# Mutating a minibinder against Gpw/gp25/anti-adapter protein IraD

The target is the bacterial Gpw/gp25/anti-adapter protein IraD.

Target sequence: MITGMDATTGRSITGDAHLRQSIADILSTRKGTRTMRRDYGSDVPRHVDRPLNRSTIVDIVADAAIALEKWEPRIRVERVIPSRVGGRLCLDMEFTRLIDGETITLEGIAL

Starting minibinder sequence: QFERLLRLFQVIRRLFSEKMEDEDPEDLKKEVTKLMEKELKKERNPEVIKLLKEKAESFAKILFNLFEFNNQ

All structures and binding outcomes here are in silico predictions from a model of the interface, not measurements.

Round 1. The mutation R13→E, in the binder's first helix, is predicted to weaken binding greatly. R13 lies against target V58 and A62 and forms a salt bridge with target D59, whereas the glutamate variant cannot be placed reliably on the target. Reversing the charge probably turns attraction to D59 into repulsion. The starting design remains the incumbent, the best design so far.

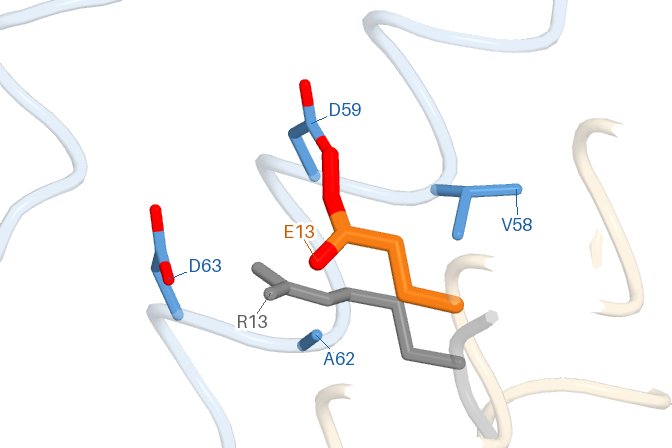
Binder R13→E beside target V58, D59, A62 and D63, with the old side chain in gray, the new one in orange and target residues in blue. Each close-up shows one of several predicted models, with close polar atoms joined by dashes; some don't hold up in repeat predictions, and the text doesn't count them.

Round 2. With I62→M and F67→W together in the binder's third helix, the modelled interaction gets weaker. Methionine keeps the isoleucine's contacts with target V77 and E78 and also reaches R79. F67 rests on target R54, I57 and V58, but the bulkier tryptophan finds no lasting contact. That lost packing may be the cost, although the two mutations cannot be judged separately. Neither is kept.

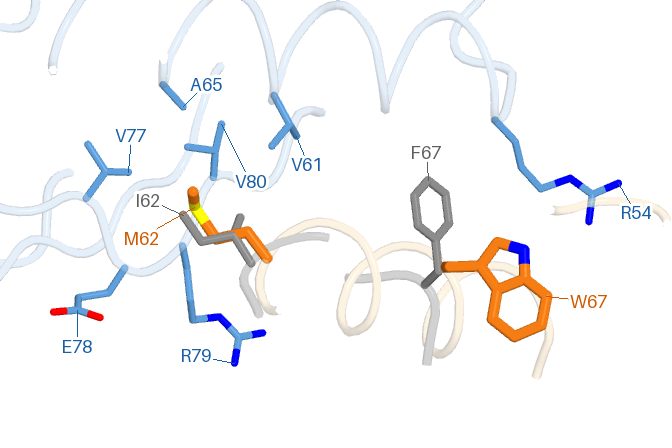
Binder I62→M and F67→W, with target R54, V61, A65 and V77 to V80.

Round 3. F9→A, in the first helix, is disfavored by the calculation. The phenylalanine ring covers target A65 and I66, while alanine reaches only I66. Elsewhere, binder F59 gains target I66 and binder R13 loses target V58. A methyl group seems too small to cover this nonpolar stretch of target helix, and F9 stays.

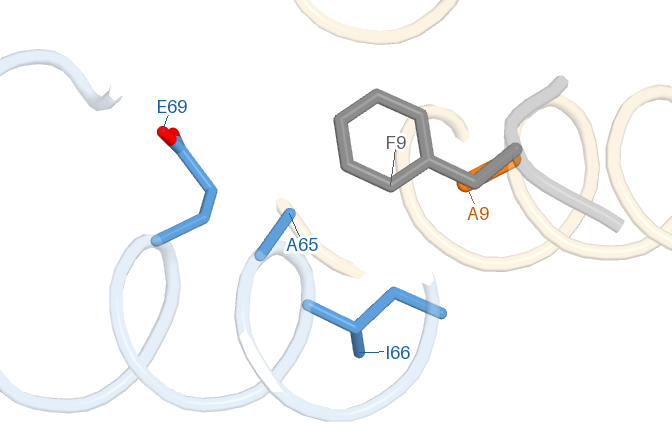
Binder F9→A near target A65, I66 and E69.

Round 4. The pair F2→W and E3→P, at the start of the first helix, is predicted to strengthen binding. Tryptophan retains the phenylalanine's packing against target E69 and K70 and extends to I66, while position 3 has no stable target contact before or after. Binder F59 also gains target I66, though binder F9 loses target A65, and binder R13 and F67 lose target V58. The broader ring is a plausible contributor, but proline often suits a helix's first turn and may matter too. Both mutations enter the incumbent.

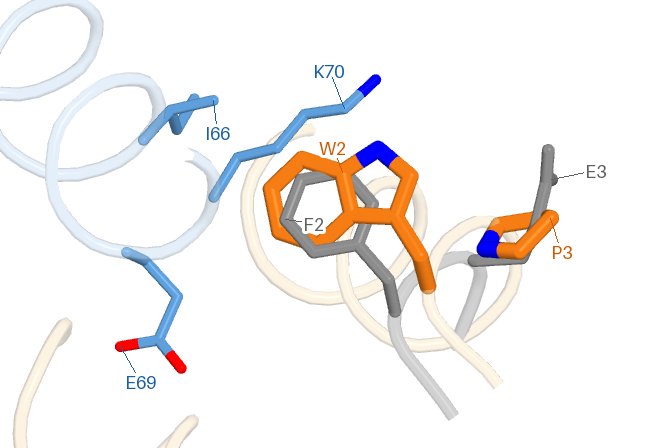
Binder F2→W and E3→P, with target I66, E69 and K70.

Round 5. Predicted binding is weaker with F59→Y, in the third helix. The incumbent's phenylalanine sits on target A62, A65 and I66. Tyrosine holds only the two alanines, and binder L6 also loses its contact with I66. The added hydroxyl may fit poorly on a surface whose side chains offer no hydrogen-bonding partner. F59 is retained.

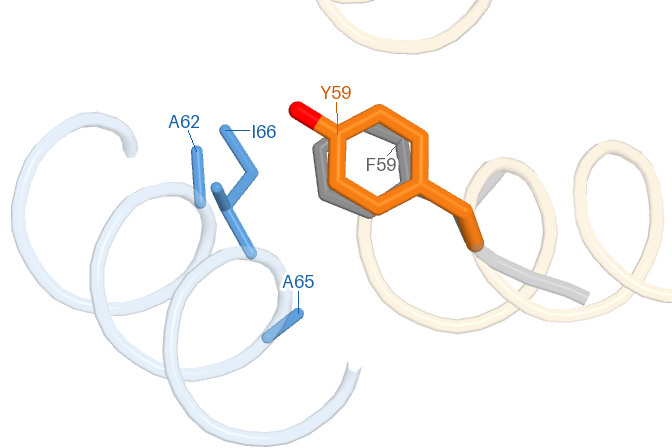
Binder F59→Y against target A62, A65 and I66.

Round 6. Combining F59→S and I62→L in the third helix makes the modelled interaction much weaker. In the incumbent, F59 contacts target A62, A65 and I66, and I62 contacts target V77 and E78. The variant yields no dependable bound arrangement to compare. Replacing a large nonpolar ring with a small polar group could hollow out the interface, but the leucine may share the blame. The pair is dropped.

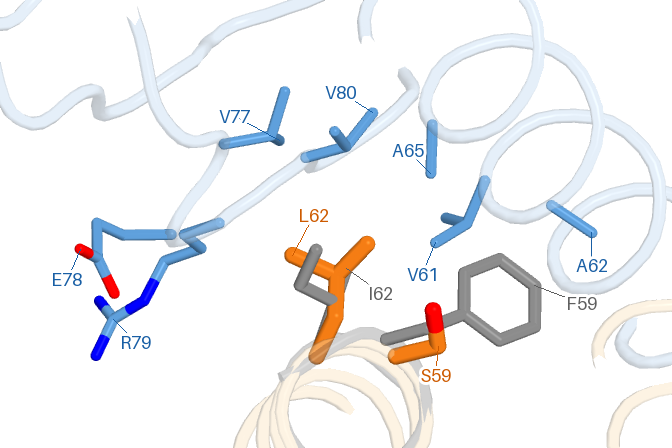
Binder F59→S and I62→L, with target V61, A62, A65 and V77 to V80.

Round 7. On its own, I62→Y is predicted to be severely damaging. Isoleucine fits against V77 and E78 on a target strand, but with tyrosine the model cannot position the binder with confidence. A long, rigid aromatic side chain may simply need more room than this site has. The incumbent is unchanged.

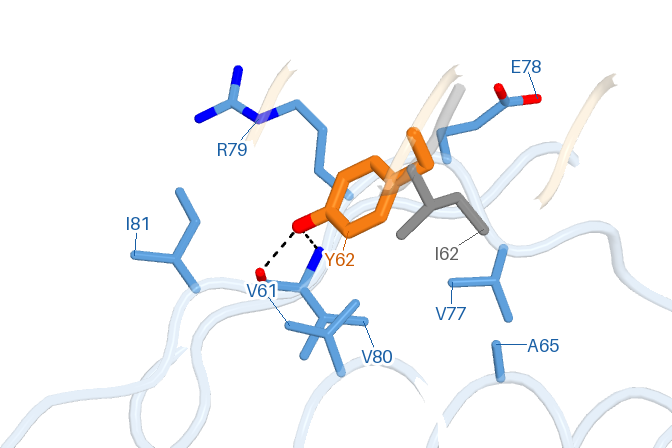
Binder I62→Y among target V61, A65 and V77 to I81.

Round 8. F9→V is predicted to weaken binding. In the incumbent, the ring touches target I66 and E69, and valine keeps only I66. Other contacts rearrange: binder F16 gains target R54 and V58, for example, while binder R13 loses a salt bridge to target D63 and binder M20 leaves target R54. Taken with the alanine result, this suggests that position 9 needs reach as well as nonpolar character. The phenylalanine stays.

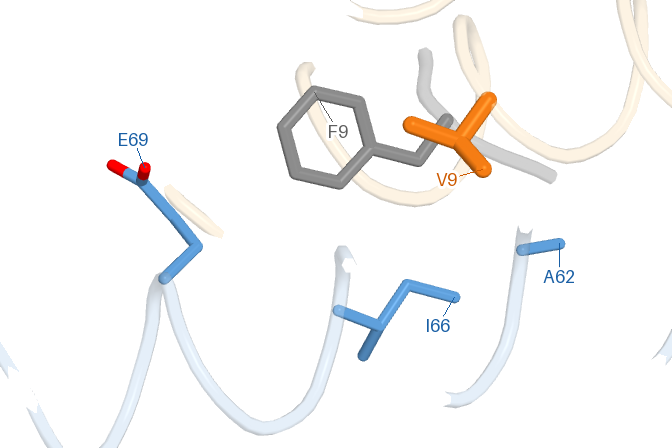
Binder F9→V near target A62, I66 and E69.

Round 9. The calculation favors S17→K, toward the end of the first helix. Serine only grazes target V58. Lysine lies along target S55, V58 and D59 and forms a salt bridge with D59, although binder F59 loses target I66. Lysine appears to suit the site in two ways, with a hydrocarbon stem for packing and a positive tip for the acidic residue. K17 is carried forward.

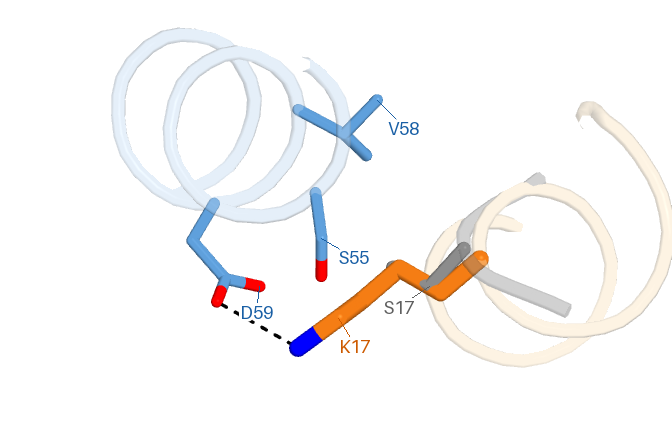
Binder S17→K beside target S55, V58 and D59.

Round 10. Q10→D, in the first helix, leaves predicted binding about the same. Glutamine and aspartate both merely brush target I66. A position so lightly engaged presumably has little to lose from a shorter, charged side chain. With no clear gain, the incumbent keeps Q10.

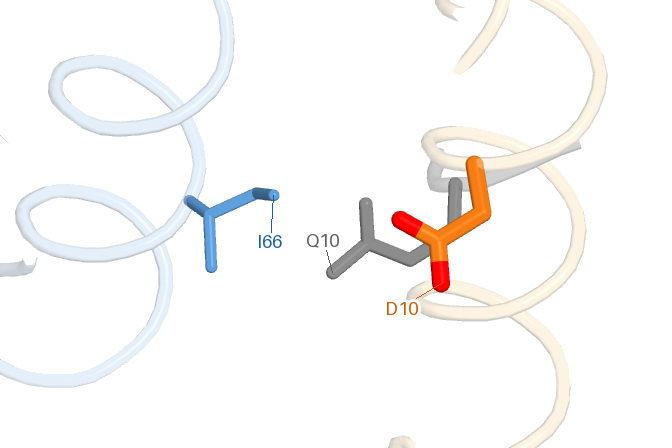
Binder Q10→D with target I66.

Round 11. R13→K is predicted to be tolerated, with little change either way. Like arginine, lysine forms salt bridges with target D59 and D63 and lies against target A62. Binder K17 adds a hydrogen bond to target S55, and binder F59 gains target I66 as binder L6 loses it. Set beside the glutamate result, this points to positive charge mattering more than arginine's particular shape. R13 remains.

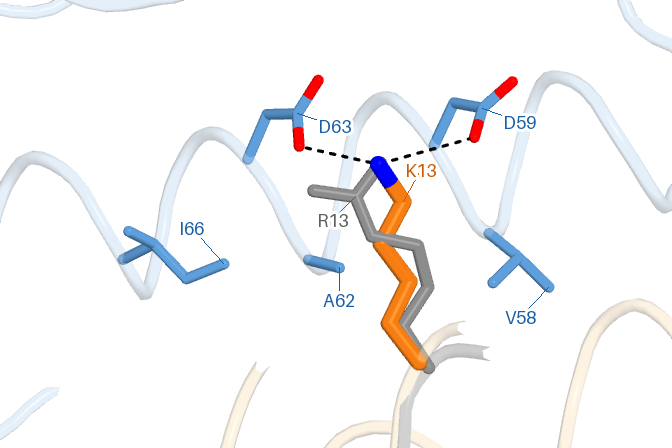
Binder R13→K facing target V58, D59, A62, D63 and I66.

Round 12. With L6→D in the first helix and I62→V in the third, the modelled interaction hardly changes. Aspartate gives up most of the leucine's contact with target I66, while binder F59 picks up that residue. Valine preserves the isoleucine's packing on target V77 and E78. The contact made by L6 may be dispensable, though offsetting effects cannot be excluded. Neither mutation is adopted.

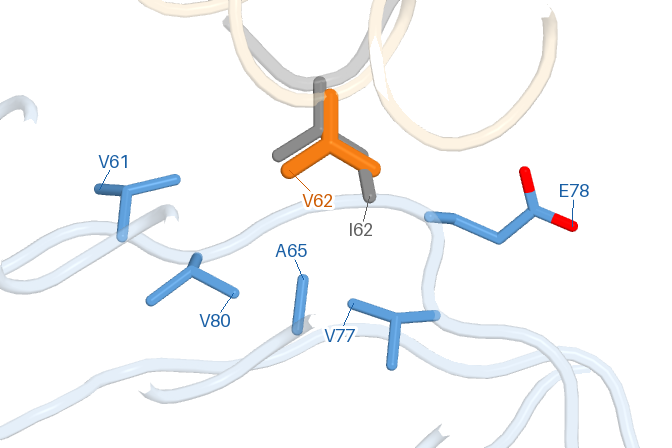
Binder I62→V with target V61, A65, V77, E78 and V80.

Round 13. The calculation is essentially indifferent to I62→T. Threonine meets the same target residues as isoleucine, V77 and E78, while binder M20 loses target V58. Isoleucine, valine and threonine all branch at the beta carbon, so a compact, branched shape may count for more here than being wholly nonpolar. The incumbent keeps I62.

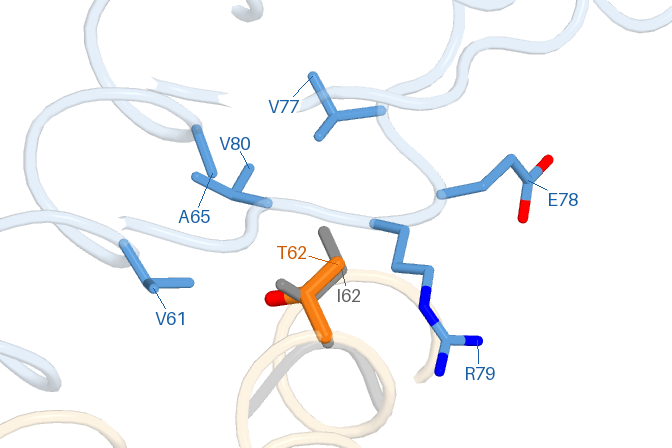
Binder I62→T with target V61, A65 and V77 to V80.

Round 14. K17→S in the first helix, paired with K55→R in the third, is predicted to be roughly neutral. Serine loses the lysine's salt bridge and only skims target V58 and D59. Arginine at binder position 55 maintains the salt bridge to target E69 and now touches target R76, which brings two positive charges close. Since K17 alone is favored over serine in round 9, the arginine may be compensating, but the contacts do not settle this. Both lysines stay.

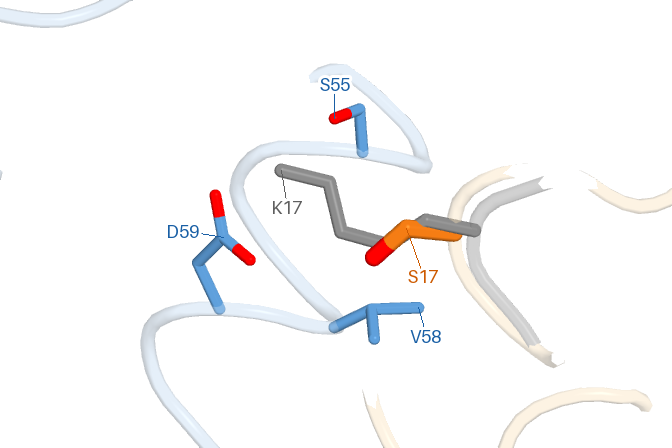
Binder K17→S beside target S55, V58 and D59.

Round 15. Together, F9→V and R13→N make predicted binding weaker. Valine again holds target I66 without reaching E69. Asparagine touches target V58 and A62, but offers a hydrogen bond to target D59 in place of arginine's salt bridges to D59 and D63. New packing by binder F59 and I62 on target V61 does not appear to make up the difference. Because F9→V is already disfavored alone, the asparagine's share is unknown. The incumbent stands.

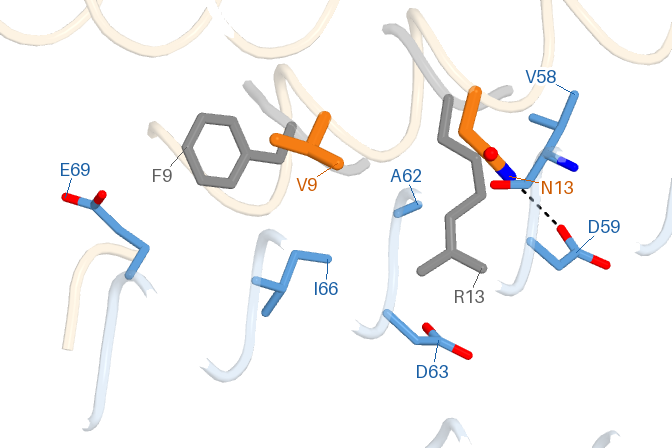
Binder F9→V and R13→N, with target V58, D59, A62, D63, I66 and E69.

Round 16. The combination of K17→D and F59→Y is strongly disfavored by the calculation. Aspartate puts a negative charge next to target D59, where lysine forms a salt bridge. Tyrosine keeps the phenylalanine's contacts with target A62 and A65, while binder E21 loses target R54 and binder L63 shifts from target V61 to A62. Charge repulsion plausibly adds to the tyrosine penalty seen in round 5. Both mutations are discarded.

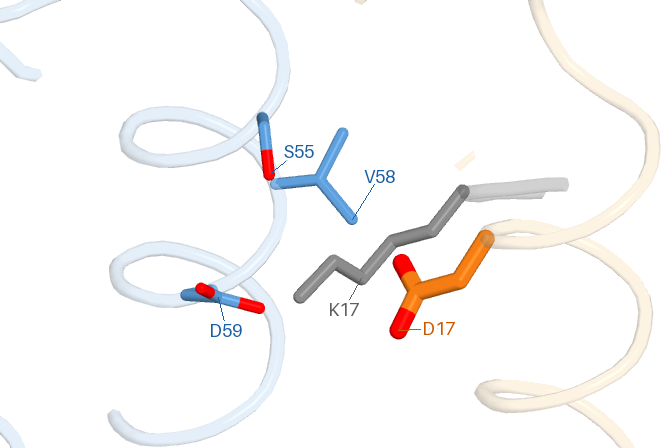
Binder K17→D beside target S55, V58 and D59.

Round 17. After F67→Y, in the third helix, predicted binding is much as before. In the current incumbent, F67 makes only glancing contact with target R54, and tyrosine makes no persistent contact at all. The position now seems peripheral enough for a hydroxyl to matter little. F67 is left in place.

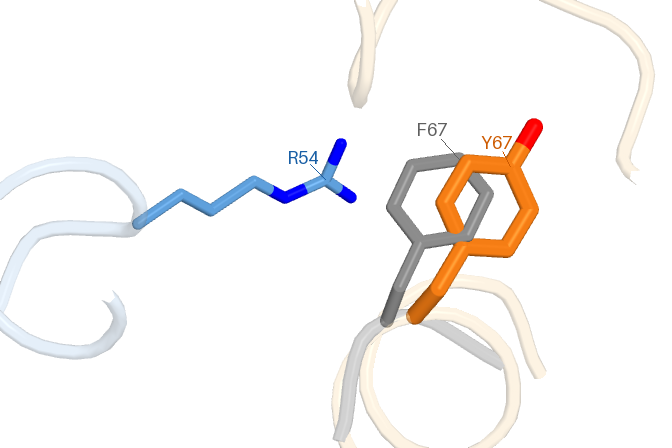
Binder F67→Y with target R54.

Round 18. N70→L, near the end of the third helix, is predicted to be advantageous. Asparagine has no settled contact with the target, whereas leucine rests on target I57 and makes a hydrogen bond involving the backbone with target R54. Binder K17 gains a hydrogen bond to target S55, and binder F59 regains target I66. Binder I62 trades target E78 for V80, and binder L63 loses target V61. Leucine probably helps by covering the nonpolar I57 and adjusting how the helix sits, since its side chain cannot form hydrogen bonds. L70 joins the incumbent.

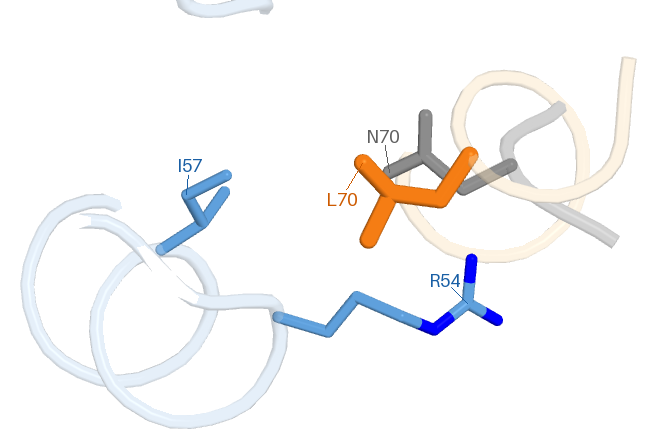
Binder N70→L beside target R54 and I57.

The best design overall carries F2→W, E3→P, S17→K and N70→L. Its predicted binding is much stronger than that of the starting design, and its interface is modelled with confidence.

Final minibinder sequence: QWPRLLRLFQVIRRLFKEKMEDEDPEDLKKEVTKLMEKELKKERNPEVIKLLKEKAESFAKILFNLFEFLNQ

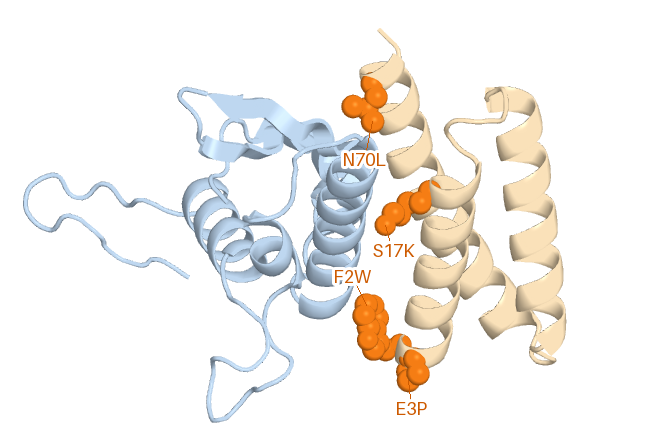
The whole final complex, with the target in pale blue, the binder in pale orange and the changed side chains W2, P3, K17 and L70 as orange spheres.

Against this target, the predictions favor a binder that covers the nonpolar face of a helix and complements the charges beside it. Around target A62, A65 and I66, they prefer phenylalanine at binder positions 9 and 59. Tryptophan at position 2 extends that cover, though its evidence is shared with proline at position 3. Toward the other end of the target helix, leucine at binder position 70 is favored against target I57. The final model also has binder L66 on target I57, V58, V61 and P82, a contact that no mutation tests.

Target D59 and D63 call for long, positively charged side chains on the binder: arginine or lysine at position 13, and lysine at position 17. Either basic residue at binder position 55 pairs with target E69. Beside the target strand at V77, binder position 62 accepts compact, branched residues such as isoleucine, valine and threonine. Binder positions 6 and 10 appear more forgiving.

The changes to avoid, according to the predictions, are acidic residues facing target D59, small side chains at binder position 9, and tyrosine at binder position 59 or 62. Serine at position 59 and tryptophan at position 67 are also suspect, although each is disfavored only in the company of another mutation.